User: A nanobody has to hold a patch that is mostly greasy, with valine, leucine, isoleucine, methionine and phenylalanine side chains, yet is also edged by a lysine charge and by polar groups that want hydrogen-bond partners. How can one surface satisfy both? The target is a bacterial DUF7734 domain-containing protein, and these are the starting sequences.
Target: MVEVLGRLEQYSRRFPQEVLVLEAQVGDQQEQVMIFKGISSLLLGATAFDPDVPVLPDAAVLVSLDRLRSPYTPQQPQYLAQGLTPDAVETLLTAAGC
Starting nanobody: QVQLVESGGGLVQAGGSLRLSCAASGRNIDILSMGWFRQAPGKERDIVAAINFPLGRTYYADSVKGRFTISRDNAKNTVYLQMNSLKPEDTAVYYCNAKALDDDTGSAIYSWGQGTQVTVSS

The two are predicted to dock like this:
Amino acid sequence: MVEVLGRLEQYSRRFPQEVLVLEAQVGDQQEQVMIFKGISSLLLGATAFDPDVPVLPDAAVLVSLDRLRSPYTPQQPQYLAQGLTPDAVETLLTAAGC
Amino acid sequence: QVQLVESGGGLVQAGGSLRLSCAASGRNIDILSMGWFRQAPGKERDIVAAINFPLGRTYYADSVKGRFTISRDNAKNTVYLQMNSLKPEDTAVYYCNAKALDDDTGSAIYSWGQGTQVTVSS
Repeated sequence: MVEVLGRLEQYSRRFPQEVLVLEAQVGDQQEQVMIFKGISSLLLGATAFDPDVPVLPDAAVLVSLDRLRSPYTPQQPQYLAQGLTPDAVETLLTAAGC
Repeated sequence: QVQLVESGGGLVQAGGSLRLSCAASGRNIDILSMGWFRQAPGKERDIVAAINFPLGRTYYADSVKGRFTISRDNAKNTVYLQMNSLKPEDTAVYYCNAKALDDDTGSAIYSWGQGTQVTVSS
């Protein structure tokens, strides 16, 4: 997970018009992470604001990725891609040179 | 740096309402998330509500669901907390918190407000 997250952060710096939403499985729990302009943020709970808490543990398993166009419009979200699998994420990152 | 200016606290009777505001300012920053935490005397600081600025997704503590509403104004870098049906157990100092991107450095900035007292009398 750590390598893939770092590559996604690099991607998001190169494509600042995109907001990435990552879903990961951590044990029995799901975590959602927003990646925007190279910054990863937890979307759920108090830990989203604690710099001492890692965004994701090493054991986290990538489930899916959404690509959205910034700015986000709640009434008409502009998905560039939705529900990308881990293999599709690898293809995206490789094609972007990340 | 990110400076947070809180307003809207005060004394209110049980069942009443208050609206908290928190404005973020700083040079060359993008707000990513803002939220409200509260701390009663002798207790830990607990999250109340949070909002993600680009996506508008919200989080609420169970104790406030259905009574409190968080909202944002991206143009003003401002978060609001509408607190309805207030109870004595909502009495606390309420702290605004923000996570921002410093566009000059590419780094995340985490900032806390000074706090505003909310007191709910029976």

Reply: Mostly by matching like with like. In the starting model, the nanobody's L32 (CDR1) and L55 (CDR2) cover nonpolar target residues, its D30 forms a salt bridge with target K37, and its K99 (CDR3) hydrogen-bonds to target S40 and S41. Keep in mind that every structure and every binding effect here is computed, not measured, and may be mistaken.

User: This start is the first baseline, then. Round 1 is L32W, in CDR1. What does it do?

Reply: L32W is predicted to be strongly damaging, so the baseline stays. L32 rests against target F36 and I39, whereas the model gives W32 no reliable placement. Tryptophan is nonpolar enough, so its much larger size is the likelier problem.

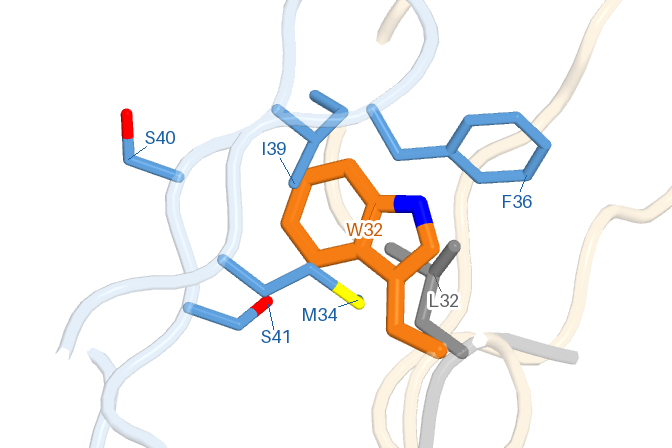
L32W laid onto the earlier design's pose, with the old side chain gray, the new one orange and target residues M34, F36, I39, S40 and S41 blue. Here and below, any dashes link polar atoms that lie close in one sampled model; the description keeps to bonds found in a majority of the models.

User: Round 2 moves to CDR3 with Y110W. Does a different aromatic ring suit that spot?

Reply: The mutation is predicted to be strongly damaging, and the baseline is unchanged. Y110 lies against target F49 and P51; with W110, no dependable interface is predicted. Since both residues are aromatic, the extra bulk may be what the site can't absorb.

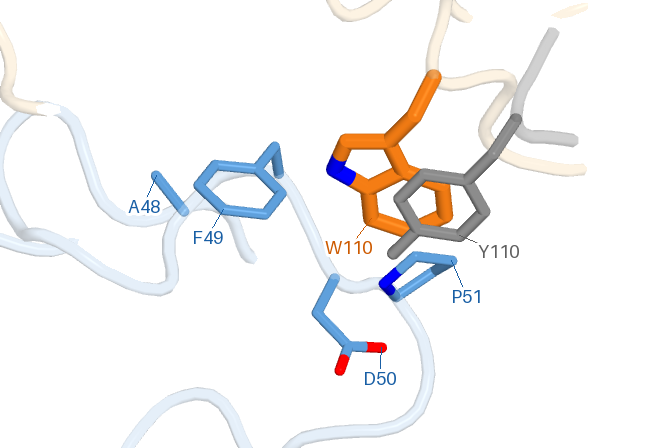
Y110W beside target residues A48, F49, D50 and P51.

User: Round 3 is A108N, also in CDR3. What happens when this small residue becomes a polar one?

Reply: Strongly damaging, according to the prediction, so the same baseline carries on. A108 makes only slight contact with target I39, and N108 leaves the model without a trustworthy interface. Asparagine is larger and more polar, a plausible mismatch beside isoleucine, though so small a contact doesn't really explain so large a loss.

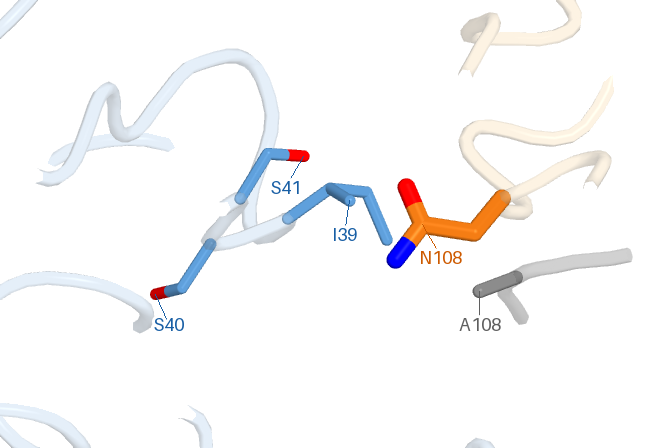
A108N near target residues I39, S40 and S41.

User: Round 4 returns to position 110 with Y110F, which removes only the hydroxyl. Does that matter?

Reply: Y110F is predicted to be damaging, though less so than Y110W, and it isn't kept. F110 touches the same target residues as Y110 did, F49 and P51. The contacts therefore don't account for the drop.

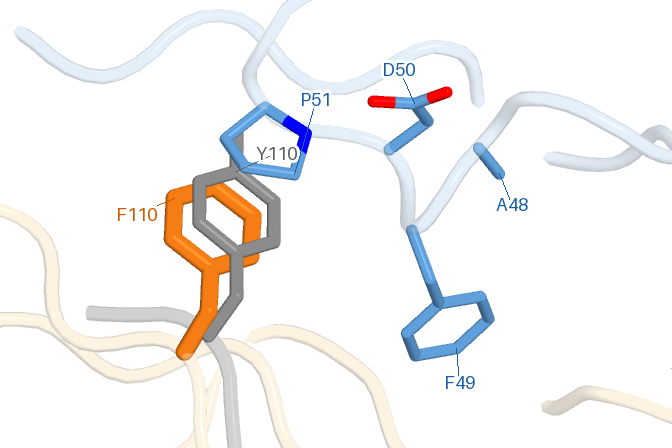
Y110F beside target residues A48, F49, D50 and P51.

User: In round 5, L55W puts a large ring in CDR2. How does that fare?

Reply: It is predicted to be strongly damaging, and the baseline holds. L55 sits among target V19, M34, L43 and Y72, a largely nonpolar setting. W55 gets no reliable placement, perhaps because it is too big for the space leucine fills.

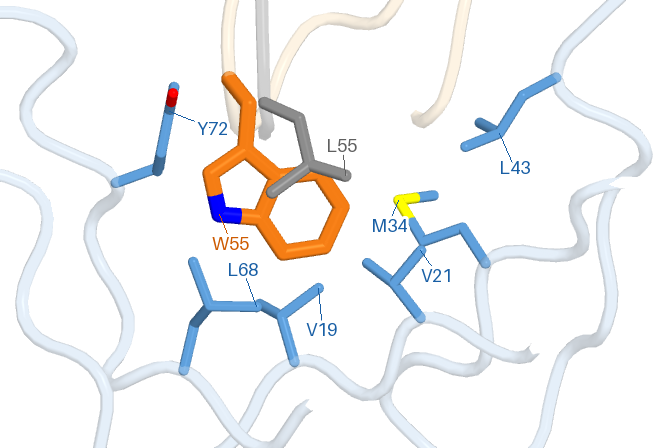
L55W laid onto the earlier design's pose, with target residues V19, V21, M34, L43, L68 and Y72.

User: Round 6 is N97R in CDR3, swapping a neutral polar side chain for a long, positively charged one. What is the result?

Reply: N97R is predicted to be advantageous, and it becomes part of the new baseline. N97 already touches target F49. R97 keeps that contact and adds a hydrogen bond from its side chain to the F49 backbone, which probably helps; arginine's length and its capacity for hydrogen bonding both suit the job.

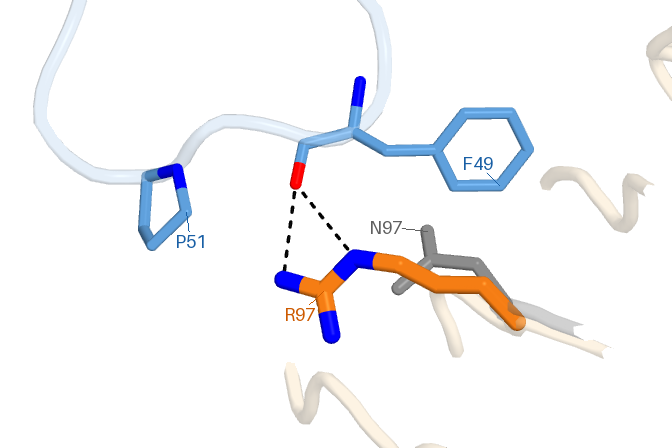
N97R with target residues F49 and P51.

User: Now that R97 is in the baseline, round 7 tries R97F. Could an aromatic residue do better against a phenylalanine?

Reply: R97F is predicted to be damaging, so R97 stays. F97 still rests on target F49, but the hydrogen bond to that residue's backbone is gone, as a phenylalanine side chain can't form one. Elsewhere, the binder's L55 also loses its contact with target V21. Contact with F49 alone doesn't seem to be enough.

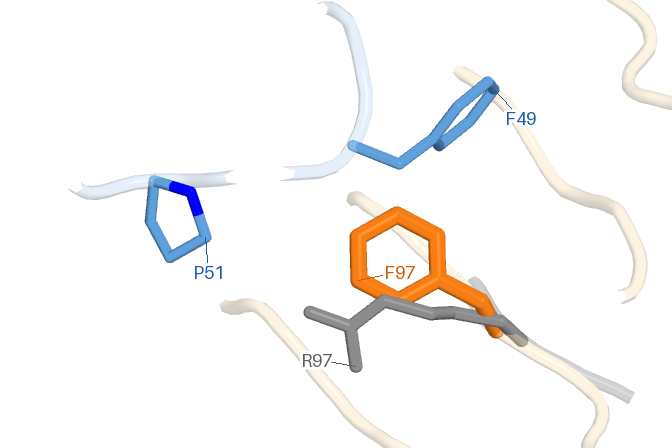
R97F with target residues F49 and P51.

User: Round 8 goes back to CDR2 with L55I, which changes the shape of the side chain but little else. Does the site notice?

Reply: This one is predicted to be tolerated, with no clear gain, so L55 remains in the baseline. In that baseline L55 reaches target V19, V21, M34, L43 and Y72; I55 keeps V19, L43 and Y72. Isoleucine is as nonpolar as leucine and similar in size, which may be why losing two contacts costs so little.

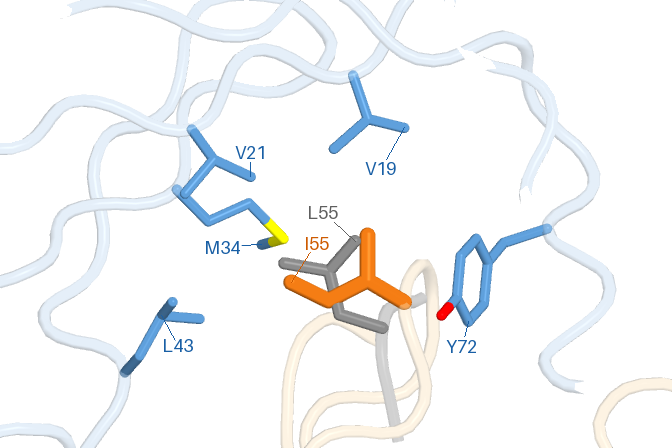
L55I among target residues V19, V21, M34, L43 and Y72.

User: Next door in CDR2, round 9 is P54G. What follows from replacing the proline ring with no side chain at all?

Reply: P54G is predicted to be strongly damaging, and it is dropped. P54 covers target M34 and F36, while G54 only grazes Y72 and P74. The D30 salt bridge with target K37 disappears too, as do L32's contact with I39 and N52's with M34. K99 gains F49 and L101 gains F36, evidently without making up for it. Glycine offers no side chain to cover the nonpolar patch, and its flexibility may also unsettle the loop.

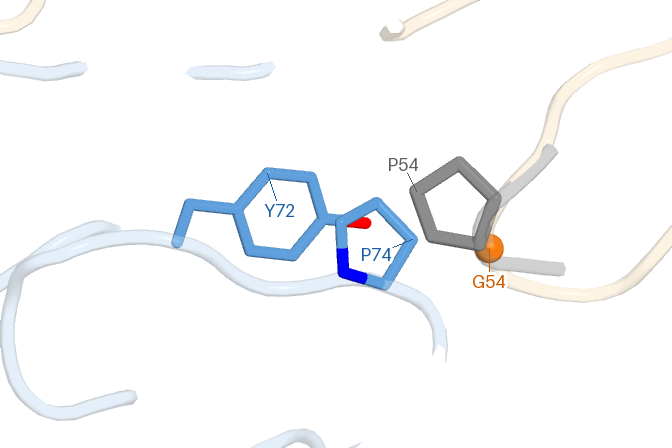
P54G, with the old binder laid onto the new pose, near target residues Y72 and P74.

User: Round 10 is L55R. Can position 55 take a positive charge?

Reply: Apparently not: the mutation is predicted to be strongly damaging, and the baseline keeps L55. The leucine's contacts are with V19, V21, M34, L43 and Y72 on the target, and R55 has no reliable placement there. A charged side chain is a poor match for such nonpolar neighbours.

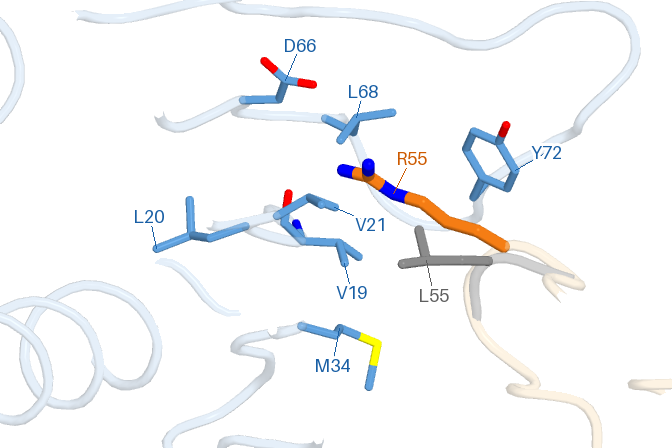
L55R laid onto the earlier design's pose, with target residues V19, L20, V21, M34, D66, L68 and Y72.

User: For round 11, L32G strips CDR1 position 32 down to glycine. What does the model say?

Reply: L32G is predicted to be strongly damaging, leaving the baseline as it was. L32 meets target F36 and I39, but G32 has no side chain to do so, and no dependable interface is predicted. Tryptophan failed here as well, so both much larger and much smaller residues fare badly in the predictions.

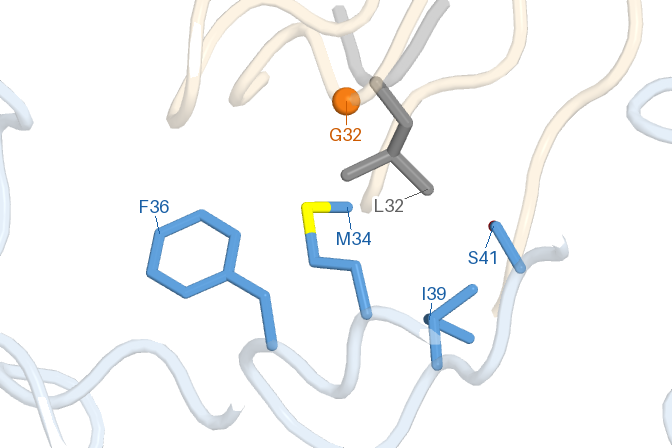
L32G near target residues M34, F36, I39 and S41.

User: Round 12 repeats Y110F, this time with R97 in the baseline. Is the answer the same?

Reply: This time Y110F is predicted to be tolerated, but it brings no clear gain and isn't adopted. Both Y110 and F110 touch target F49 and P51, just as in round 4. The cost of losing the hydroxyl seems to depend on the rest of the design, and the contacts don't show why.

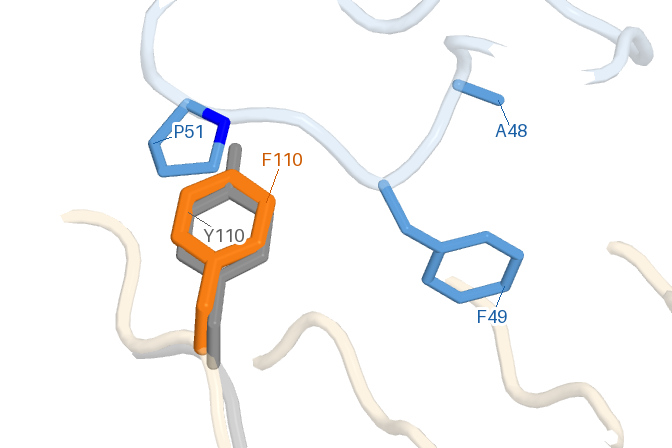
Y110F in the R97 baseline, with target residues A48, F49 and P51.

User: Round 13 is K99I in CDR3, a charged side chain traded for a nonpolar one. How does it turn out?

Reply: K99I is predicted to be damaging, so K99 is retained. The lysine hydrogen-bonds to the target's S40 backbone and to S41. I99 can't replace those bonds with its side chain, has no steady target contact, and the modelled binder shifts position.

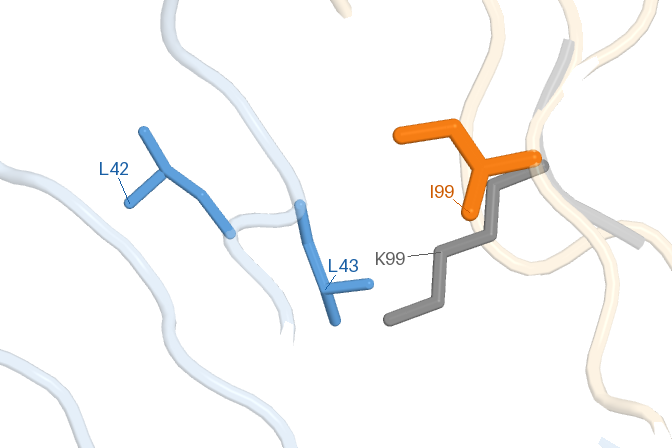
K99I, with the old binder laid onto the new pose, near target residues L42 and L43.

User: Round 14 is S33L in CDR1, giving a small polar position a larger nonpolar side chain. Any effect?

Reply: S33L is predicted to be advantageous, and it joins N97R in the baseline. S33 touches target F49; L33 touches F49 and A48. The likely reason is that leucine presents more nonpolar surface to these two nonpolar residues.

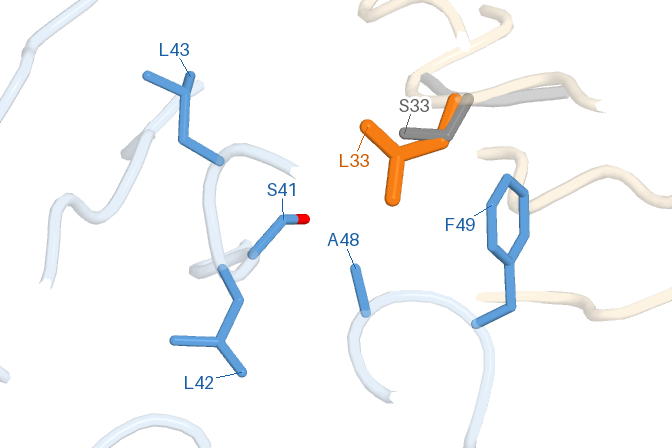
S33L with target residues S41, L42, L43, A48 and F49.

User: With L33 and R97 both in place, round 15 tests L101M in CDR3. What changes?

Reply: Little does: L101M is predicted to be tolerated, and the baseline keeps L101. Both side chains touch target K37 and I39, in keeping with their similar size and nonpolar character. The binder's Y59 loses its contact with target L44, with no evident effect on the ranking.

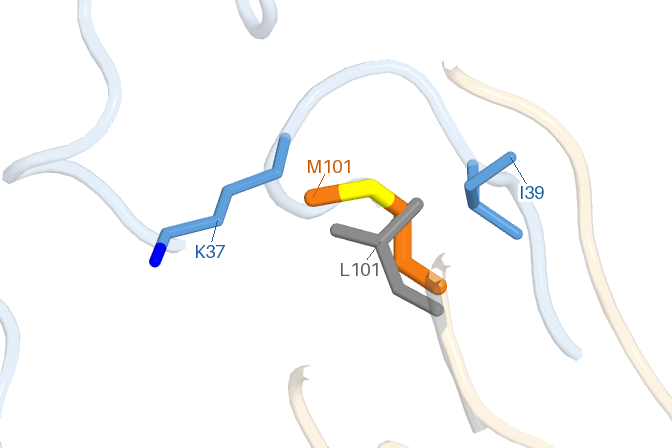
L101M with target residues K37 and I39.

User: Round 16 is L55Y, an aromatic ring with a hydroxyl at CDR2 position 55. Where does that leave the design?

Reply: L55Y is predicted to be strongly damaging, so the baseline stands. L55 touches V19, V21, M34, L43 and Y72, but Y55 meets only V21 and Q32, and the whole binder shifts. D30's salt bridge with K37 is lost, along with L32's contact with I39 and N52's with M34. New contacts, including a salt bridge from R57 to target E23, don't compensate. Tyrosine's size and polarity probably both count against it.

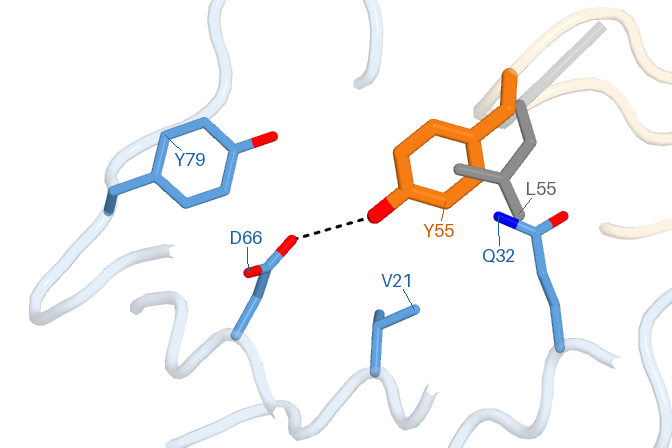
L55Y, with the old binder laid onto the new pose, near target residues V21, Q32, D66 and Y79.

User: That was the last round. Which design comes out on top?

Reply: The start plus N97R + S33L. The pair is predicted to be strongly advantageous over the starting design, and its interface is modelled with moderate confidence.
Final nanobody: QVQLVESGGGLVQAGGSLRLSCAASGRNIDILLMGWFRQAPGKERDIVAAINFPLGRTYYADSVKGRFTISRDNAKNTVYLQMNSLKPEDTAVYYCRAKALDDDTGSAIYSWGQGTQVTVSS

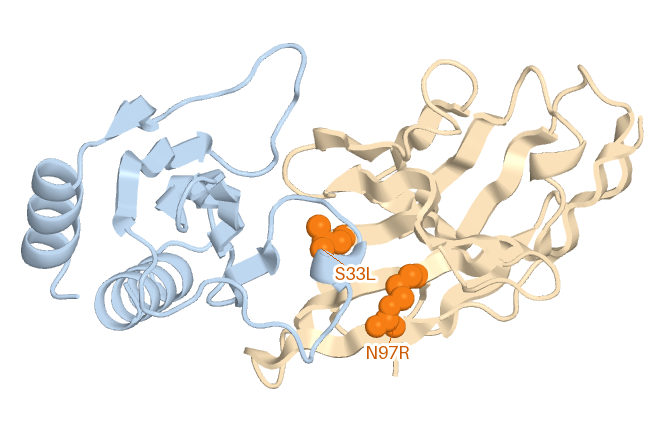
The whole final complex, with the target pale blue, the nanobody pale orange and the side chains that differ from the start, L33 and R97, as orange spheres.

User: So what does this target want from a binder?

Reply: The predictions favor medium-sized nonpolar side chains over the greasy patch. At position 55, facing V19, V21, M34, L43 and Y72, leucine or isoleucine will do, while tryptophan, tyrosine and arginine are all disfavored. Position 32, against F36 and I39, favors leucine over tryptophan or glycine. P54 is best kept over M34 and F36 rather than exchanged for glycine, and position 101 accepts leucine or methionine.

F49 is the other anchor. Leucine at 33 covers it together with A48, and arginine at 97 adds a hydrogen bond to its backbone, which neither asparagine nor phenylalanine does in the models. Position 110 favors tyrosine; phenylalanine's standing varies with the baseline, and tryptophan is disfavored.

The polar edge needs its own partners: K99 for S40 and S41, and D30 for K37, although D30 itself is never mutated, so its value is only inferred. What to avoid is extra bulk at 32, 55 or 110, charge at 55, and asparagine at 108, where the reason remains unclear.